Mutating a helical minibinder against a PIN domain protein

The starting design was a 72-residue minibinder of three helices, modelled against a PIN domain-containing protein from the PVC group.

Target: MRYFIDTSSLFKKYIDEHGSDEFGELVSKASEIAVSPIAWIEMNAAIAKALRRKLLTSENAQRLQSEMRRDFSFFSVLAWNENLENKTVEIIFQHALKTMDAIQLASGFLSDSGIFVTSDRQLYRAAKKTLRHVRFV

Starting design: MTQKEVIKLVEKLMKTGSLEELLEARATAGAKLKELRRNGASKAKKEEQFQTHNAADVAVSKRFRKILREQQ

Here is the predicted structure of the unmutated complex.
Amino acid sequence: MRYFIDTSSLFKKYIDEHGSDEFGELVSKASEIAVSPIAWIEMNAAIAKALRRKLLTSENAQRLQSEMRRDFSFFSVLAWNENLENKTVEIIFQHALKTMDAIQLASGFLSDSGIFVTSDRQLYRAAKKTLRHVRFV
Amino acid sequence: MTQKEVIKLVEKLMKTGSLEELLEARATAGAKLKELRRNGASKAKKEEQFQTHNAADVAVSKRFRKILREQQ
């Protein structure tokens, strides 16, 4: 079964926080992992934020980025195209979501994944109205 | 592979592996998965190999996160 992973959940793979062990157990069952076309950028924004807050050293951030680059070679990264743009705009008019969260939900929808995984409560609530199977971690 | 089998594999890897050993196990499983994808193996074979890779990857993730936490 393909799992679509929102950035908020994907970060739990690399940093020990609430739900990290649950996330690992959940995705161990996946036969394919899909992510949005903005996932790489969003993950690096989270790393940059952690660096500014001194929650990561520069050495550990580089190690984390190296692990992420490897992992992205195994993920199905959704293409940014007109279908994604149109679906994102549709979602923006249907739900009070930040633009980046609307892109995540649109990507999840278009990925035809069996499960959509998020750690963002607002995105989770919108996803439950849009998708058949949604997991909060 | 069943969910129970995946969990058992993760537990086995965590018992026996340093981070370096887990990285090697994951690299081996990942290379095999990429080969199966390139060679057009059956869907079932690719899915099973992805689960094998994922079990090693979960073990790497657990060990890696612990190391980062302890270095703070």

The binder's third helix lay across the target, with F50 near target S31 at one end and L68 near target N60 at the other. Its second helix met target E67, R70 and F74, and its first touched target K29. All structures and outcomes were computed rather than measured, each mutation's effect being inferred from the predicted interface. Every design was made from the incumbent, the best design up to that point.

1. Against the incumbent, R37Q, F50E and N54E were predicted to make a far poorer binder. Binder R37 had hydrogen-bonded to the backbone of target F74, F50 had rested on target A30 through I33, and N54 had bonded to the target backbone at V27 and A30. The mutant could not be placed reliably, and no single loss could be blamed.

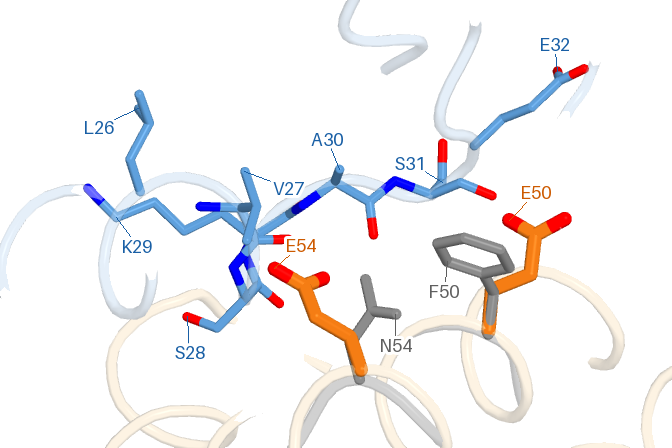
F50E and N54E, overlaid on the earlier pose near target L26 through E32, with old side chains gray, new ones orange and target residues blue. Throughout, dashed lines are the polar contacts of just the one model drawn; only those that persist from model to model count as bonds in the text.

2. From the modelling, L23D, A27L and N54G likely diminished binding. Binder L23 had only grazed target E67, and A27 had no lasting contact. Glycine removed N54's hydrogen-bonding amide and may have loosened the helix, but the mutant's placement was too uncertain to tell.

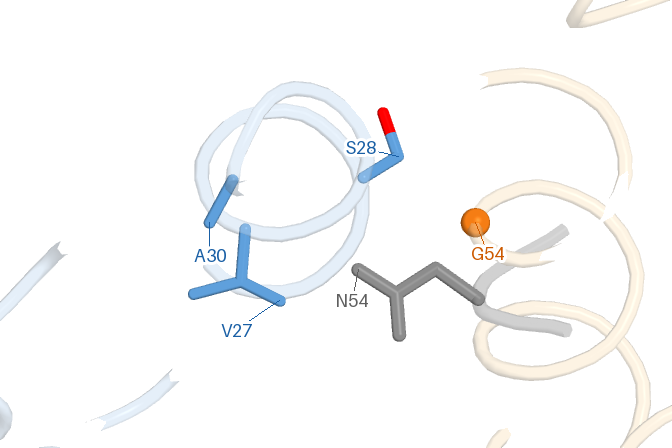
N54G beside target V27, S28 and A30.

3. F50Y, R65H and L68Y entered as a large predicted regression, with no dependable pose. Binder R65 had lain along target K13 through D16 and formed salt bridges with D16 and D21. Histidine, shorter and mostly neutral, would struggle to replace it, although the tyrosines at the F50 and L68 packing sites might also have contributed.

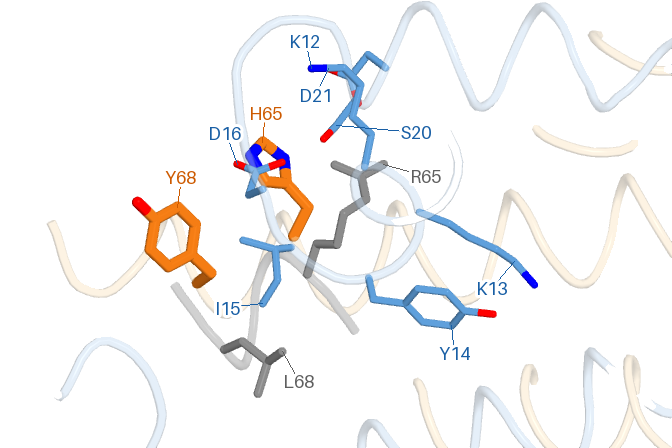
R65H and L68Y, overlaid on the earlier pose near target K12 through D16, S20 and D21.

4. V58T, R69T and Q71M were predicted to leave the binder about unchanged. Binder position 58 lost its packing on target G24, position 69 gave up its salt bridge with target D16, and M71 packed against target N60 where glutamine had hydrogen-bonded. These contacts appeared dispensable, and the starting design remained the incumbent.

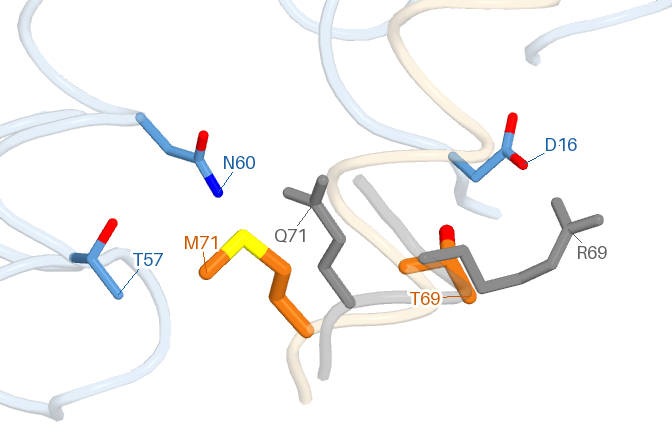
Q71M and R69T with target D16, T57 and N60.

5. By the model's account, V6F, R65Y and L68K likely weakened binding. No trustworthy pose emerged. Tyrosine lacked the charge with which binder R65 had paired with the target's aspartates, but the lysine replacing L68 at target N60, or the added bulk near target S28, could have shared the cost.

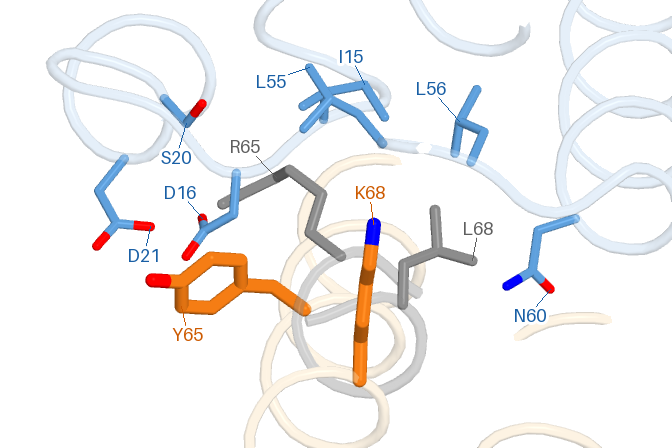
R65Y and L68K, overlaid on the earlier pose near target D16, D21, L56 and N60.

6. R37L registered as essentially no change in predicted binding, and was not kept. Leucine could not continue the arginine's hydrogen bond to the backbone of target F74 and found no stable partner. That bond seemed to matter little in this background.

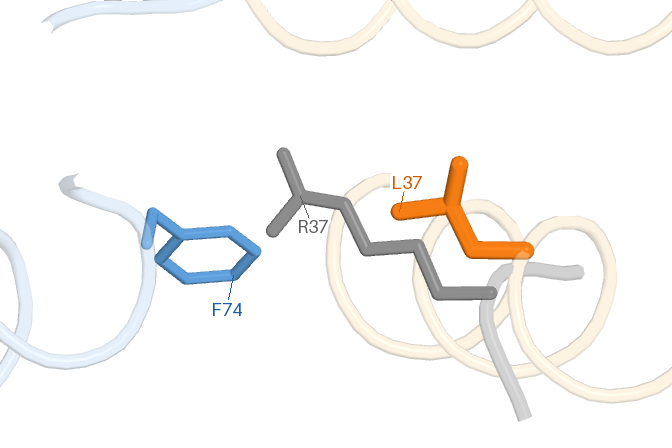
R37L beside target F74.

7. Against the incumbent, F64Y was predicted to make a far better binder, and it was carried forward. Phenylalanine had packed on target R63 and L64, whereas tyrosine packed on R63 and E67. A ring with a polar tip plausibly suited these charged neighbours, although no hydrogen bond from the hydroxyl was seen. Elsewhere, binder Q51 gained a hydrogen bond to the backbone of target K29.

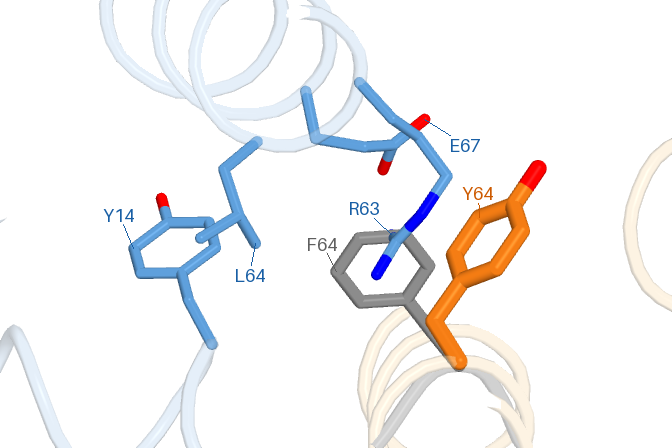
F64Y among target Y14, R63, L64 and E67.

8. From the modelling, H53Y likely reduced binding. Tyrosine kept the histidine's hydrogen bond to target R70 and its packing on F74, and added a bond to D71. However, binder Q51 lost its new bond, V58 left target G24, and R65 lost its salt bridge with target D16. The larger ring may have shifted the whole helix.

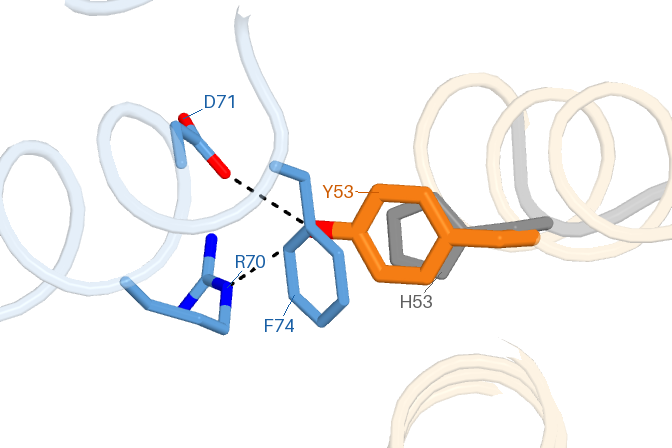
H53Y with target R70, D71 and F74.

9. Q3P, G17L and R38A came in about level with the incumbent in predicted binding, and were set aside. None of these binder positions held a steady contact with the target before or after mutation.

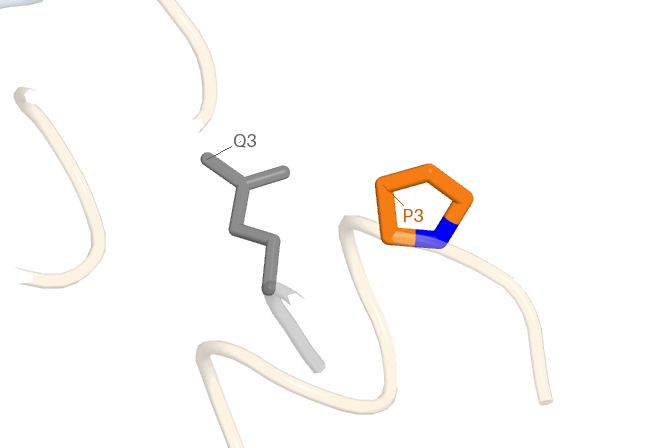
Q3P, with the old binder overlaid on the new pose and no target residue near enough to draw.

10. Q3P, R26E and D57S were predicted to make a better binder, which became the incumbent. Binder R26 had paired with target E67 but lay close to the positive R70; glutamate paired with R70 instead, though near the negative D71. Binder D57 had paired with target K13 while facing the like-charged E67 and D71; neutral serine hydrogen-bonded to K13 and D71. Binder P3, V6 and I7 also settled against target E25, S28 and K29. Reduced repulsion was a plausible explanation, but no mutation could be credited alone.

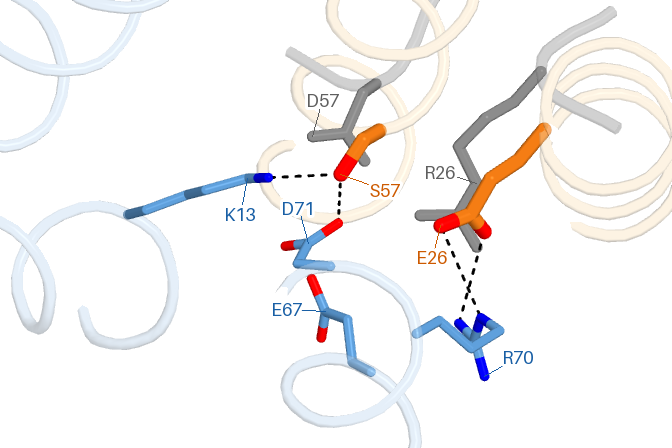
D57S and R26E among target K13, E67, R70 and D71.

11. By the model's account, R65L likely diminished binding greatly, and it left no reliable pose. Leucine could supply neither the salt bridges to target D16 and D21 nor the hydrogen bond to the backbone of K13. This lone mutation suggested that the site needed the arginine's charged head as well as its nonpolar stem.

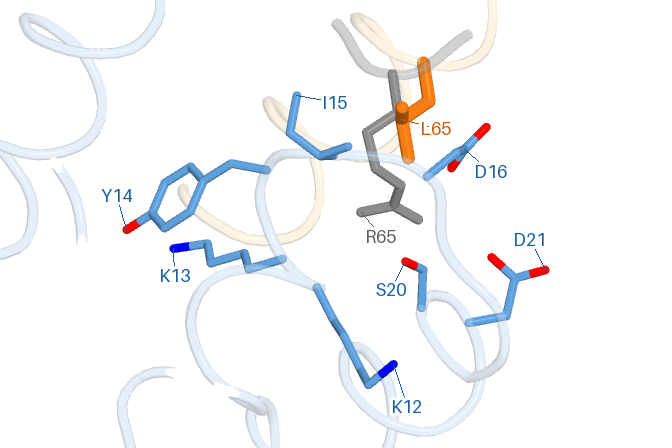
R65L, overlaid on the earlier pose near target K12 through D16, S20 and D21.

12. K45E and Q51M entered as a predicted improvement, and both were retained. Binder position 45 had no steady contact in either form, and methionine packed on target S31 as glutamine had. Farther along, binder R65 gained packing on target S20, and L68 on target L56. The contacts at the mutated positions did not explain the gain.

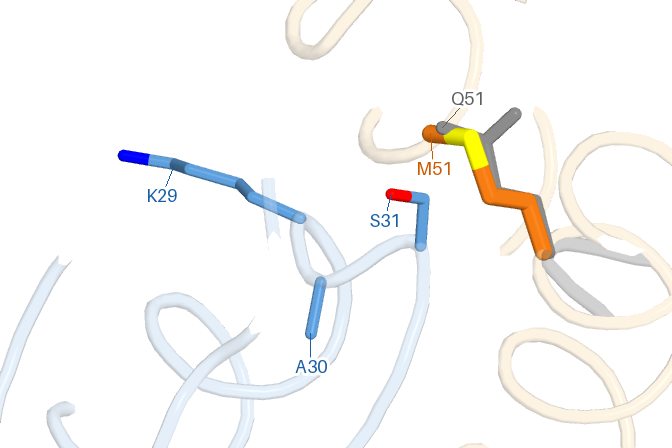
Q51M beside target K29, A30 and S31.

13. Against the incumbent, E26W, F50T and S57E were predicted to make a far poorer binder, whose position was unresolved. The mutations removed the salt bridge to target R70, shrank the ring that had covered target A30 through I33 and F74, and returned a negative charge to the neighbourhood of target D71. Any of them could have been costly.

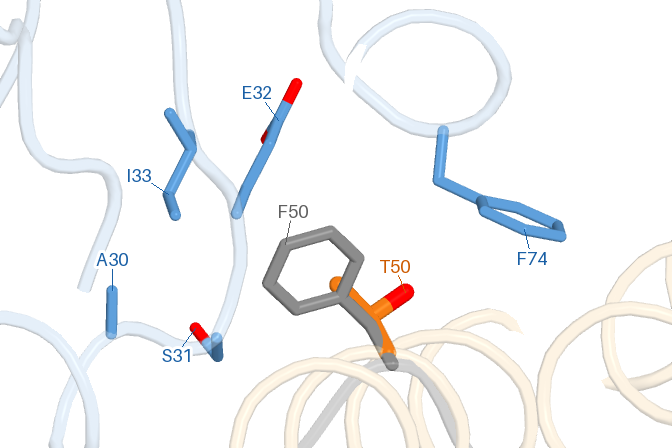
F50T, overlaid on the earlier pose near target A30 through I33 and F74.

14. From the modelling, R65F likely weakened binding severely. The binder adopted a different pose, with F65 against target P37, I38 and W80, away from D16 and D21. An aromatic ring was apparently no better a substitute for the charged arginine than leucine had been.

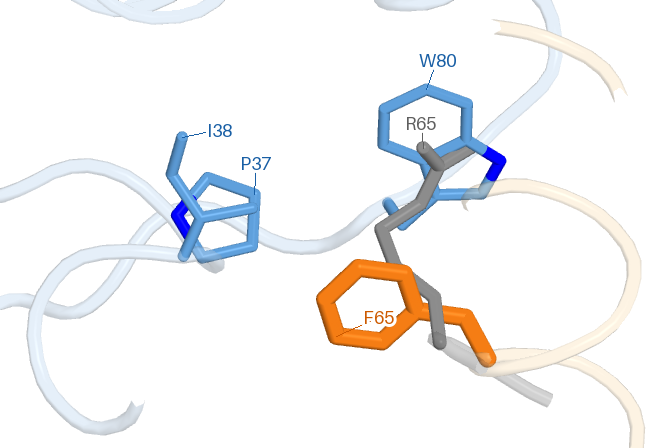
R65F with target P37, I38 and W80, the old binder overlaid on the new pose.

15. F50L and R65S registered as a large predicted regression, without a credible pose. Serine was polar but too short and uncharged to take over the arginine's salt bridges. Since replacing binder R65 alone had already been so damaging, little could be inferred about leucine at position 50.

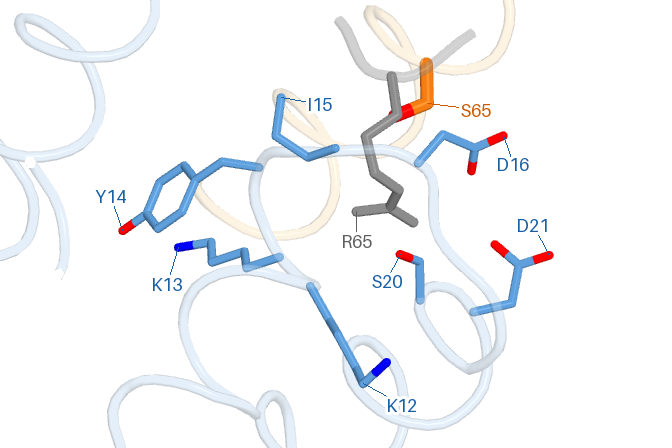
R65S, overlaid on the earlier pose near target K12 through D16, S20 and D21.

16. M51A, V58M and Y64L were predicted to leave the binder far poorer. Binder A51 no longer reached target S31, M58 touched target G24 but not S28, and binder R37 came away from target F74. Leucine still packed on target R63 and E67, so touching the same residues as tyrosine did not guarantee the same result. The design did not separate the mutations' effects.

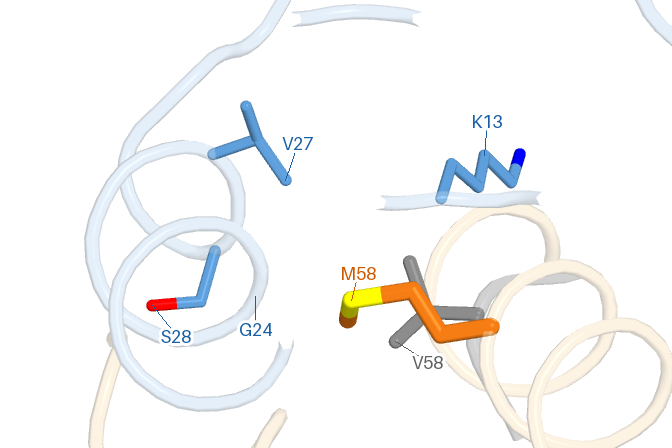
V58M among target K13, G24, V27 and S28.

17. By the model's account, L33I, E47V and F50V likely diminished binding greatly. Binder I33 still packed on target F74, and V47 on target S31, now without a like charge near E32. Binder V50, however, reached only S31, abandoning target A30, E32, I33 and F74, while binder R37 also lost F74. The missing ring was the likeliest cause, though it was not isolated.

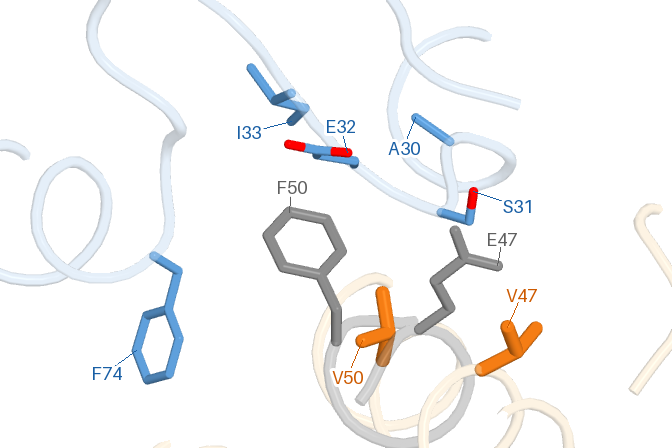
F50V and E47V with target A30 through I33 and F74.

Design 12 was the best overall, carrying Q3P, R26E, K45E, Q51M, D57S and F64Y. Its interface was modelled with confidence, and it was predicted to bind far better than the starting design.

Final design: MTPKEVIKLVEKLMKTGSLEELLEAEATAGAKLKELRRNGASKAEKEEQFMTHNAASVAVSKRYRKILREQQ

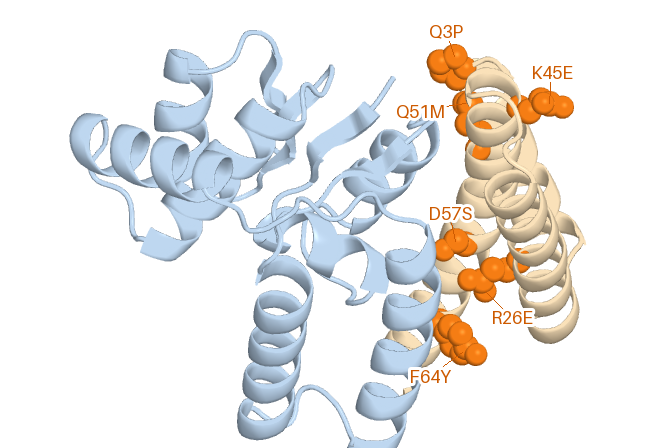
The final complex, with the target pale blue, the binder pale orange and side chains that differ from the start as orange spheres.

The predictions favored an interface carried mainly by the binder's third helix. The clearest preferences were arginine at 65, reaching target D16 and D21, and tyrosine at 64, against target R63 and E67. Phenylalanine at 50, covering target A30 through I33 and F74, and asparagine at 54, bonding to the target backbone, also appeared worth keeping, although they were only replaced alongside other mutations. With the same caution, the predictions favored a small neutral hydrogen-bonding residue at 57, between target K13 and D71, glutamate at 26, facing target R70, and the pairing of E45 with M51. Binder positions 37, 69 and 71 seemed more tolerant. The changes to avoid were loss of the arginine at 65, tyrosine in place of histidine at 53, and probably a smaller side chain at 50.